# Tracing nanobody substitutions against a Pelomicrobium DUF72 protein

The target is a DUF72 domain-containing protein from Pelomicrobium: MAAAPTYRIHVGAVDWEHPQWVGSFYPEDLPAEWRLAYYNQWFDCVLVPAHRWMAAAAEELARWRADTLDRFRFVLETGPQPVPEEARARAASLGPKLGMWYPTKGGGGPRLEWLLPGEDMKQLAARLRALAGQGHETYLIGQSPDAEYLNRVVTLLELLRL

The starting binder is a nanobody of 114 residues: DVQLQESGGGLVQAGGSLRLSCAASGSLLSGFDVGWWRQAPGKEREFVARINSDGSTTLADSVKGRFTISIDSAENTLALQMNRLKPEDTAVYYCFALGRGLYWGQGTQVTVSS

Modelled complex:
């Protein structure tokens, strides 16, 4: 049975560093510097706050690239200020794992969508099917650091074969 | 549900070599980031080497150029080749598998005499 083309939906959180995840989502014996390597085993992307990635040296960004699977993508938040040229140059260290800048200036590239408060799994399933058919990749980001809910979203995508 | 067992530890003189092995049962290592940590007496555990899921390797600065990490998919084993050993490499070495859980072996003692 041939299906219409579908486009990838990446699921992730804002940042991978959350105190409430230590001892719950992150095992207590997980070294803090390995949280990203653990995180990317569960989720396909992350929205990195501007202050976090702009402060990172090129070597640190290269480590983020090495700690994640080939399919993993970083979404880099831009602030209200223009991105300094040196910071933009360092971001190139992420290579093909730089998924998009957020907010985007438009165009035909990938889009960021937020998980909606109060959206049940039936509503979410319908929305996921619609997003997969829209002709561009989607970065679906949870506003709150609820790893269990994010994992349910990932599971739903798997059930829908998206 | 991954069970890991290290072997190959022992006493070696400074400048020597040693090869550690880690056998896995219960699941294939190819689905995990796998690697080695060590803990010297009175110190916190420290990272040594990892094979990432994409096949790339990451080594701690203190062992780069001296240690090599590899996986034998046919035997489902992880290896750490340690060359030009120093007394500072003395530690219990633990293999680990990182996926949607973190699994550790029991550890194997490496002692490097001066």
């Amino acid at each position: 049975m041939a299906a219409a083309p579908t486009y990838r939906i990446h699921v992730g959180a804002v940042d991978w560093e959350h105190p409430q995840w230590v001892g719950s989502f992150y095992p207590e014996d997980l070294p803090a510097e390995w949280r990203l390597a653990y995180y990317n085993q569960w989720f396909d992307c992350v929205l990195v706050p501007a202050h976090r990635w702009m402060a990172a040296a090129a070597e640190e960004l290269a480590r983020w690239r090495a700690d994640t699977l080939d399919r993993f993508r970083f979404v880099l938040e831009t602030g209200p200020q223009p991105v300094p040229e040196e910071a933009r140059a360092r971001a190139a260290s992420l290579g093909p794992k730089l998924g998009m800048w957020y907010p985007t200036k438009g165009g035909g590239g990938p889009r960021l969508e937020w998980l909606l408060p109060g959206e049940d799994m039936k509503q979410l399933a319908a929305r996921l099917r619609a997003l997969a058919g829209q002709g561009h990749e989607t970065y679906l980001i949870g506003q709150s650091p609820d790893a269990e809910y994010l994992n349910r979203v990932v599971t739903l995508l798997e059930l829908l074969r998206l | 549900d991954v069970q890991l067992q290290e072997s190959g530890g022992g006493l070696v003189q400074a400048g020597g070599s040693l090869r550690l092995s880690c056998a896995a049962s219960g699941s294939l290592l190819s689905g995990f980031d796998v690697g080695w940590w060590r803990q010297a007496p009175g110190k916190e555990r420290e990272f040594v080497a990892r094979i990432n899921s994409d096949g790339s390797t990451t080594l701690a600065d203190s062992v780069k150029g001296r240690f090599t990490i590899s996986i034998d998919s046919a035997e489902n084993t992880l290896a750490l080749q340690m060359n030009r050993l120093k007394p500072e490499d003395t530690a219990v070495y633990y293999c680990f598998a990182l996926g949607r859980g973190l699994y550790w072996g029991q550890g194997t003692q490496v002692t490097v005499s001066s």

The site combines the target's helical residues Trp34, Ala37, Tyr38, Asn40, Gln41, Trp42 and Asp67 with its loop residues Pro27, Asp29, Leu30, Pro31 and Leu69. At the start, the binder's Trp37, Phe47, Phe96 and Leu98 gather around target Trp34, and binder Trp104 hydrogen-bonds to target Asp29.

Numbering runs sequentially along each chain, and CDR1 to CDR3 are the nanobody's variable loops. All structures and binding outcomes here are computed predictions, not measurements. Each design is compared with the best so far, called the reference.

## 1. Glycine 99 to tyrosine

Binder Gly99, in CDR3, only grazes target Tyr38, Gln41 and Trp42. With tyrosine here, the design ranks better and becomes the reference.

The new ring merely brushes target Gln41, but the backbones of binder Leu98 and Arg100 gain hydrogen bonds to that residue, while binder Ser53 loses its packing on target Leu69. Replacing a flexible glycine may settle the loop in a shape that suits those bonds.

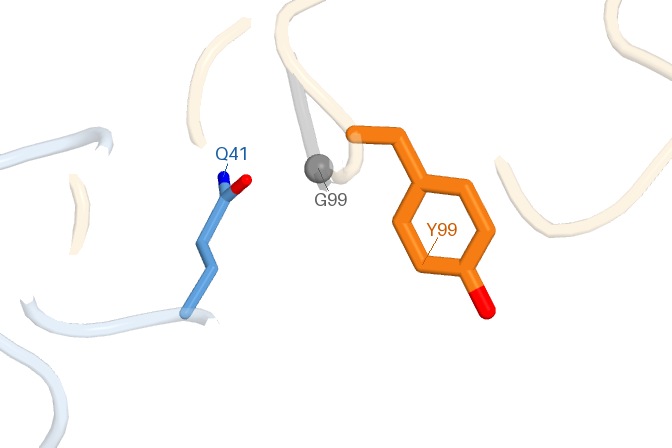
Glycine 99 to tyrosine beside target Gln41, with the old side chain gray, the new one orange and the target blue. The close-ups each come from a single predicted structure, whose polar contacts are dashed; some don't hold up in repeat predictions, and the text doesn't count them.

## 2. Arginine 50 to tyrosine, glycine 101 to serine

In CDR2, Arg50 lies against target Trp34 and forms a salt bridge with target Asp67. In CDR3, Gly101 lightly touches target Tyr38. The pair of substitutions is strongly disfavored by the calculation.

No reliable binding pose emerges. Losing the charge pair is a plausible cause, though the serine could also be responsible.

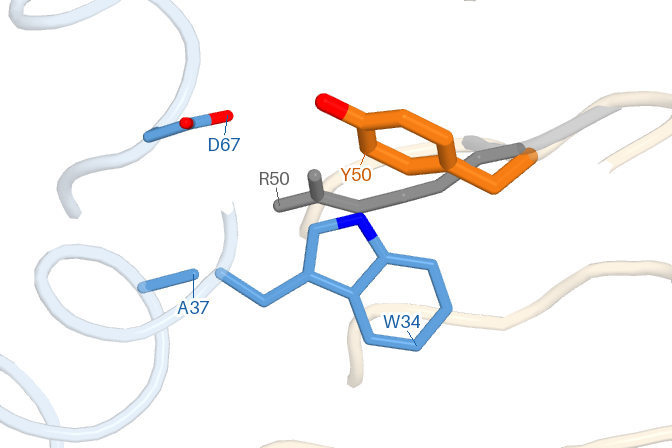
Arginine 50 to tyrosine, overlaid on the earlier pose, with target Trp34, Ala37 and Asp67.

## 3. Glycine 31 to tyrosine

Gly31, in CDR1, has no consistent contact with the target. Predicted affinity is far lower with tyrosine, and the reference stands.

The binder can no longer be placed with confidence, and there is no lost Gly31 contact to explain why.

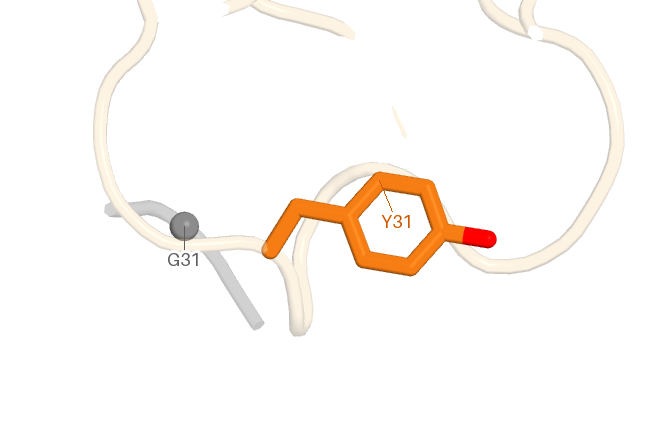
Glycine 31 to tyrosine, overlaid on the earlier pose, with no target residue close enough to draw.

## 4. Aspartate 33 to tryptophan, serine 53 to threonine

Asp33 of CDR1 skims target Ala37 and Gln41. Ser53 of CDR2 hydrogen-bonds to the backbone of target Ala66 and Asp67 and rests against Asp67 and Thr68. Together the substitutions are predicted to boost binding, and both are carried forward.

Binder Trp33 now lies against target Trp34, Ala37 and Asp67, and binder Thr53 meets target Leu69. Binder Arg50 gives up its salt bridge and its packing on target Trp34, and binder Asn52 leaves target Ala66. Burial of the large indole ring may outweigh these losses, but neither substitution is tested alone.

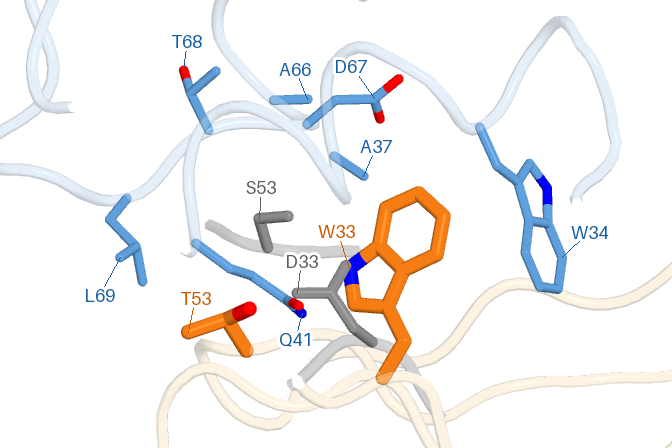
Aspartate 33 to tryptophan and serine 53 to threonine, with target residues including Trp34, Ala37, Asp67 and Leu69.

## 5. Leucine 29 to serine

Binder Leu29, in CDR1, makes no lasting target contact. Serine leaves predicted affinity about the same and is not adopted.

It makes no steady contact either, which probably explains why a small polar side chain can stand in for a hydrophobic one.

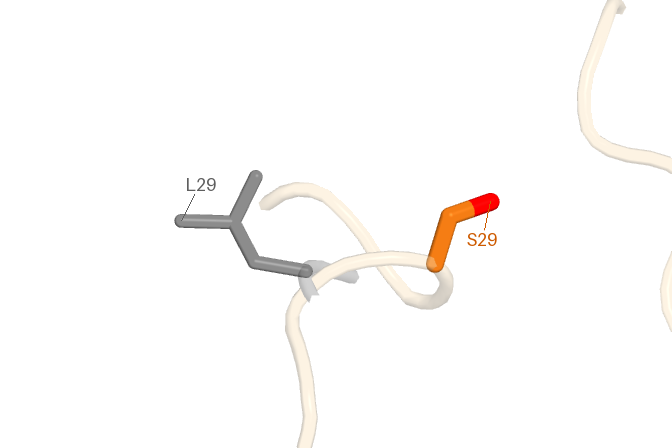
Leucine 29 to serine, with no target residue near enough to show.

## 6. Leucine 98 to tyrosine

Leu98, in CDR3, leans on target Tyr38, and its backbone hydrogen-bonds to target Gln41. The tyrosine design ranks far worse, so leucine stays.

The model finds no convincing pose. A longer, rigid side chain with a polar tip may fit poorly into the space that leucine fills.

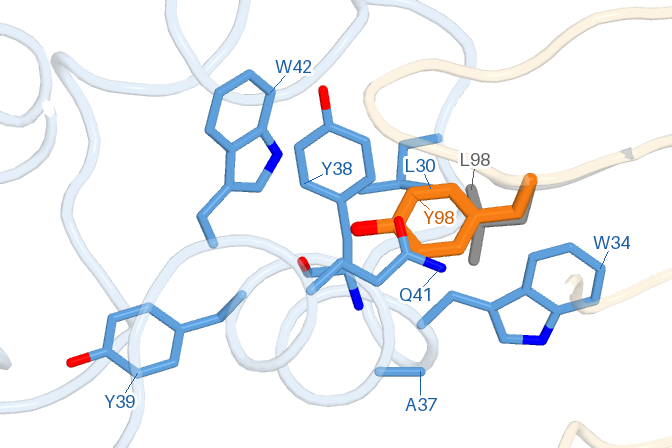
Leucine 98 to tyrosine, overlaid on the earlier pose, with target residues including Trp34, Ala37, Tyr38 and Gln41.

## 7. Glycine 31 to alanine, leucine 98 to glycine

In the current reference, binder Gly31 and Leu98 both make backbone hydrogen bonds to target Gln41, and Leu98 also contacts target Tyr38. The combination is computed to be highly unfavorable and is dropped.

Its pose is uncertain. Removing the leucine side chain could leave a cavity and loosen CDR3, although the alanine's share cannot be separated.

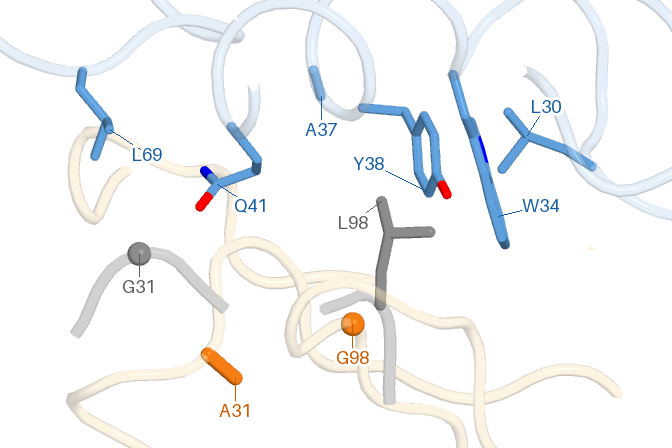
Glycine 31 to alanine and leucine 98 to glycine, with target residues including Ala37, Tyr38 and Gln41.

## 8. Phenylalanine 32 to leucine, leucine 102 to lysine

Phe32 of CDR1 just reaches target Gln41, while Leu102 of CDR3 sits against target Pro27 and Asp29. These substitutions are predicted to diminish binding, and neither is kept.

Binder Leu32 finds no steady partner. Lys102 forms a salt bridge with target Asp29, hydrogen-bonds to its backbone and contacts target Leu30 and Trp34. Binder Asn52 and Thr53 gain contacts with target Ala66, and binder Trp33 trades packing on target Asp67 for a hydrogen bond. However, framework Trp37 and Phe47 lose their packing on target Pro31 and Trp34, respectively, which may cost more than the new bonds return.

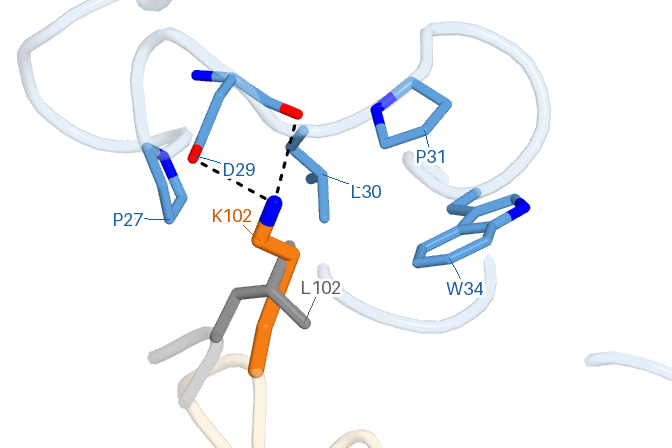
Leucine 102 to lysine, with target Pro27, Asp29, Leu30, Pro31 and Trp34.

## 9. Leucine 102 to tryptophan

Binder Leu102, beside target Pro27 and Asp29, now changes alone. The design ranks about level with the reference, which keeps its leucine.

Trp102 spreads over target Pro27, Leu30, Pro31 and Trp34 and hydrogen-bonds to Asp29. A backbone bond to target Gln41 also passes from binder Leu98 to Tyr99. There seems to be room for a large ring, but more contact brings no clear predicted gain.

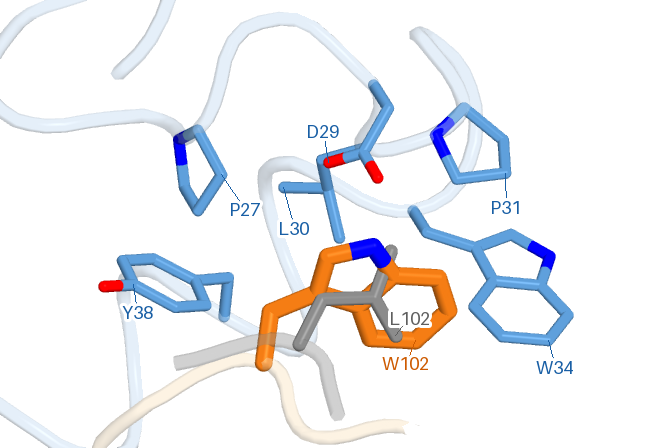
Leucine 102 to tryptophan, with target Pro27, Asp29, Leu30, Pro31, Trp34 and Tyr38.

## 10. Glycine 31 to aspartate, leucine 102 to tyrosine

The backbone of binder Gly31 bonds to target Gln41, and binder Leu102 touches target Pro27 and Asp29. The calculation strongly disfavors this design, leaving the reference unchanged.

There is no dependable pose to inspect. Since position 102 tolerates tryptophan, suspicion leans toward the aspartate, without clearing the tyrosine.

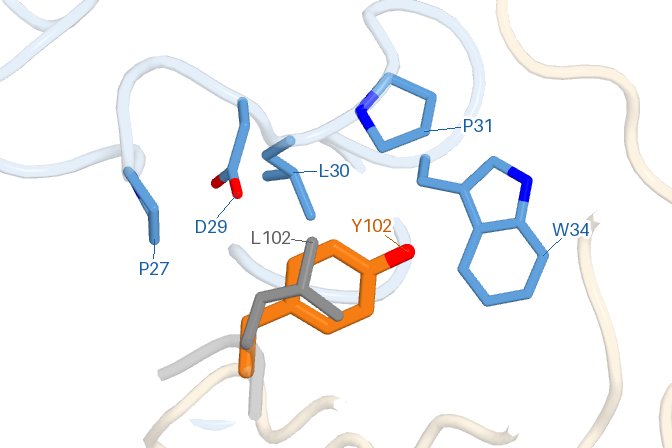
Leucine 102 to tyrosine, with target Pro27, Asp29, Leu30, Pro31 and Trp34.

## 11. Glycine 31 to lysine, arginine 100 to valine

Like binder Gly31, Arg100 of CDR3 hydrogen-bonds through its backbone to target Gln41. It also bonds to that residue's backbone and lies along target Gln41 and Trp42. Predicted affinity is much lower for the pair, which is discarded.

The model cannot settle on a pose. Valine is probably too short to reproduce arginine's contacts, but the lysine may contribute too.

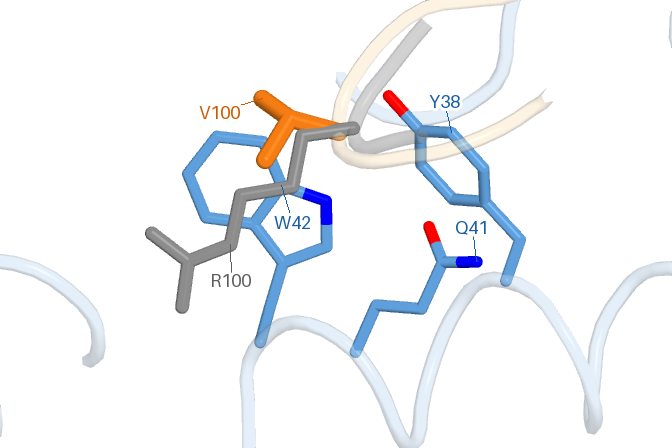
Arginine 100 to valine, overlaid on the earlier pose, with target Tyr38, Gln41 and Trp42.

## 12. Phenylalanine 32 to tyrosine

Binder Phe32 has only a glancing contact with target Gln41. Adding a hydroxyl is computed to be roughly neutral, and phenylalanine remains.

Tyr32 has no consistent target contact, suggesting that this position contributes little in the present pose.

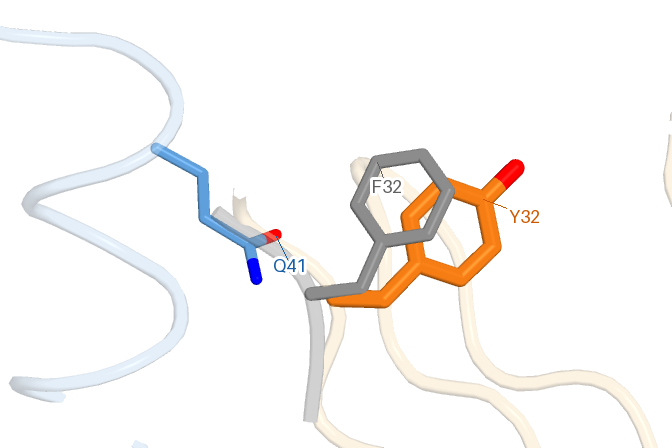
Phenylalanine 32 to tyrosine, with target Gln41.

## 13. Glycine 31 to tyrosine

The substitution from design 3 returns, now in a binder carrying Trp33 and Thr53, where the Gly31 backbone bonds to target Gln41. This time it ranks far better and gives the new reference.

Tyr31 itself has no steady target contact. Instead, neighboring Phe32 settles against target Ala37, Asn40 and Leu69. Binder Thr53 eases away from target Leu69, and binder Leu98 loses its packing on target Tyr38 and its bond to Gln41.

The tyrosine probably acts indirectly, reshaping CDR1 to present Phe32. The contrast with design 3 shows that the predicted benefit depends on Trp33, Thr53 or both.

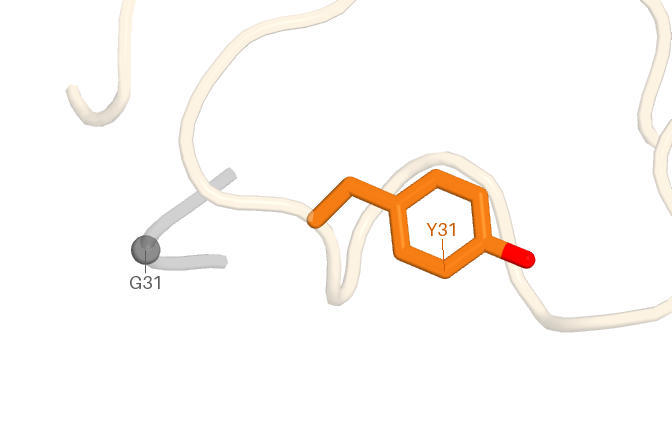
Glycine 31 to tyrosine, with the earlier binder overlaid on this variant's pose and no target residue close enough to draw.

## 14. Arginine 50 to phenylalanine

By now binder Arg50 only brushes target Trp34 and Asp67. Phenylalanine is predicted to diminish binding sharply and is not retained.

Phe50 makes no stable target contact. Binder Thr53 regains target Leu69, while binder Arg100 loses its packing on target Gln41. These small shifts do not explain so large a penalty, though arginine's charge may matter near target Asp67 even without a salt bridge.

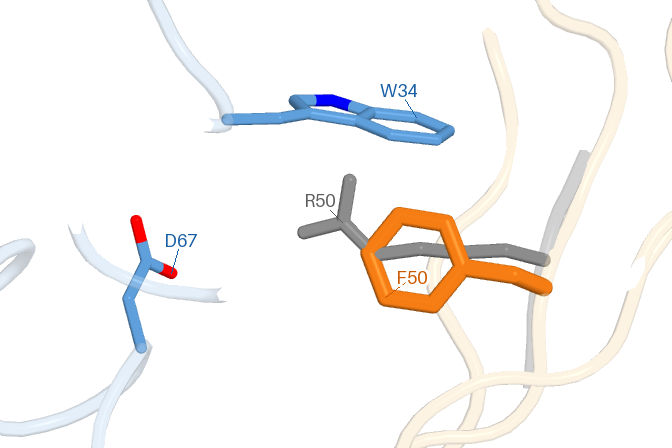
Arginine 50 to phenylalanine, with target Trp34 and Asp67.

## 15. Arginine 50 to isoleucine, arginine 100 to tyrosine

Binder Arg50 grazes target Trp34 and Asp67, while binder Arg100 bonds to target Gln41 and rests on both it and Trp42. Replacing the two arginines ranks far worse, so both stay.

No trustworthy pose results. Design 14 suggests that losing Arg50 could be enough, leaving the effect of Tyr100 unresolved.

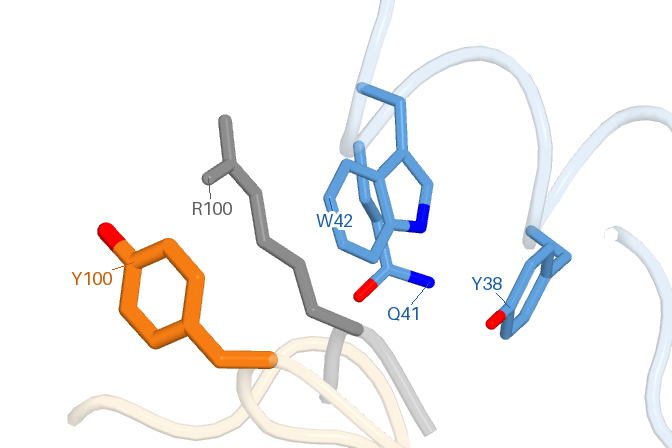
Arginine 100 to tyrosine, overlaid on the earlier pose, with target Tyr38, Gln41 and Trp42.

## 16. Phenylalanine 32 to isoleucine, threonine 53 to valine

Binder Phe32 now nestles among target Ala37, Asn40, Gln41 and Leu69, and binder Thr53 just reaches Leu69. The change is computed to be very unfavorable, and the reference holds.

Ile32 keeps only target Gln41 and Leu69, Val53 skims target Ala66, Thr68 and Leu69, and binder Arg100 loses its packing on Gln41. Isoleucine likely cannot cover the surface that a flat ring does, although losing the threonine hydroxyl may also count.

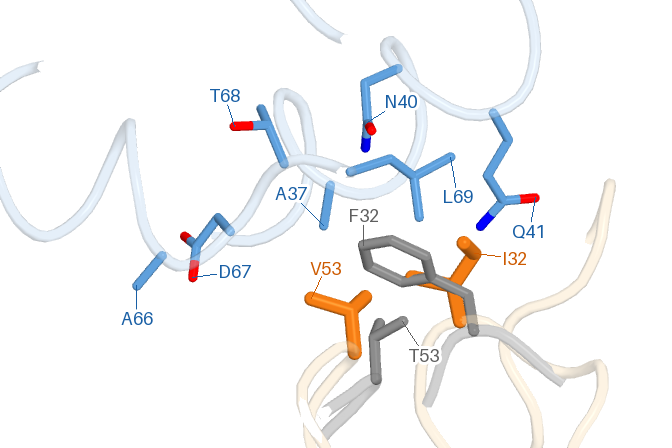
Phenylalanine 32 to isoleucine and threonine 53 to valine, with target residues including Ala37, Asn40, Gln41 and Leu69.

## 17. Leucine 102 to lysine

In this reference, binder Leu102 rests on target Asp29 and Leu30. With lysine as the sole substitution, predicted affinity is far lower, and leucine is retained.

Lys102 again forms a salt bridge with target Asp29, bonds to its backbone and touches target Leu30 and Trp34. Binder Thr53 and Leu98 also gain contacts. Yet framework Trp37 and Phe47 again lose target Pro31 and Trp34, and binder Trp104 loses its hydrogen bond to target Asp29. The lysine appears to win its salt bridge at the expense of more valuable framework contacts.

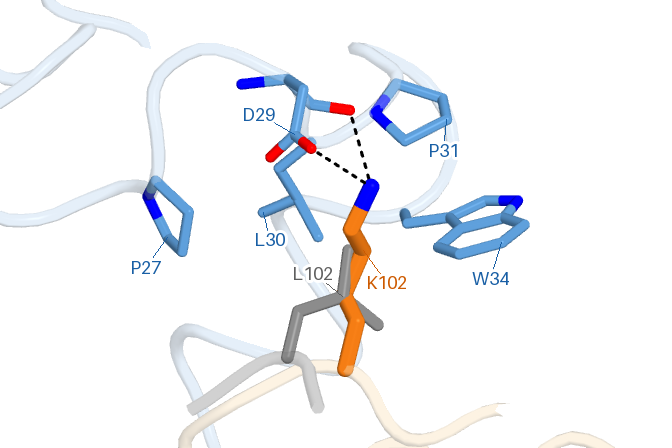
Leucine 102 to lysine, with target Pro27, Asp29, Leu30, Pro31 and Trp34.

## 18. Leucine 98 to arginine

Binder Leu98 now sits against target Ala37. Arginine is heavily disfavored by the calculation and is not adopted.

As with the other designs that replace Leu98, no confident placement is found. A long, charged side chain probably suits this largely nonpolar patch poorly.

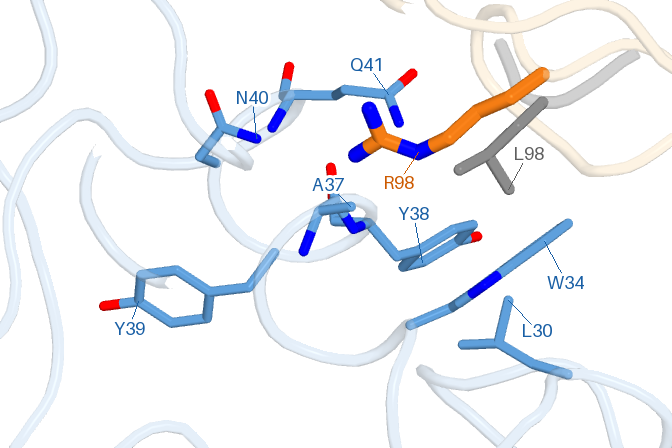
Leucine 98 to arginine, overlaid on the earlier pose, with target residues including Trp34, Ala37, Tyr38 and Gln41.

## What this target wants from a binder

The best design overall is design 13: DVQLQESGGGLVQAGGSLRLSCAASGSLLSYFWVGWWRQAPGKEREFVARINTDGSTTLADSVKGRFTISIDSAENTLALQMNRLKPEDTAVYYCFALYRGLYWGQGTQVTVSS

It carries glycine 31 to tyrosine, aspartate 33 to tryptophan, serine 53 to threonine and glycine 99 to tyrosine. It ranks far better than the start, and its interface is predicted with confidence.

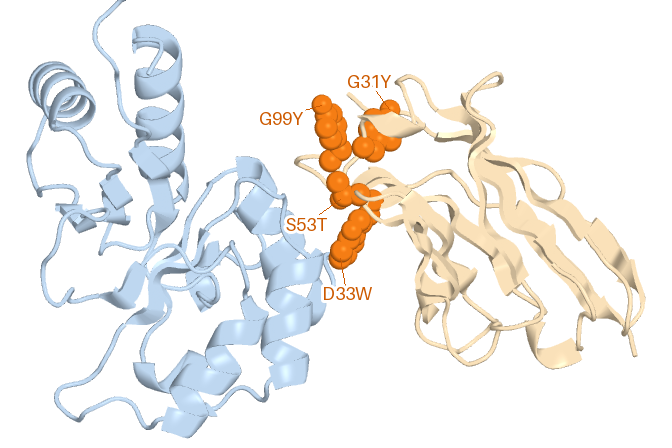
The final complex, with the target pale blue, the binder pale orange and side chains that differ from the start as orange spheres.

The predictions favor an aromatic cluster around target Trp34, made of binder Trp33, Trp37, Phe47 and Phe96, although the last three are never varied. Beside it, they favor the flat ring of binder Phe32 across target Ala37, Asn40, Gln41 and Leu69, and a medium-sized hydrophobic leucine at binder position 98. Binder Arg100 engages target Gln41 and Trp42, while binder Leu102 and Trp104 hold the target loop at Asp29. Tryptophan is also tolerated at position 102.

Some favored binder residues have little direct contact. Tyr99 and Tyr31 seem to shape their loops, with Tyr31 helping only once Trp33 and Thr53 are in place. Arg50 is worth keeping too, since every design that replaces it ranks far worse.

The predictions argue against replacing Leu98 and against lysine at 102, whose salt bridge comes with lost framework packing. More tentatively, because the evidence comes from paired substitutions, they also argue against removing Arg100 or the aromatic ring at position 32.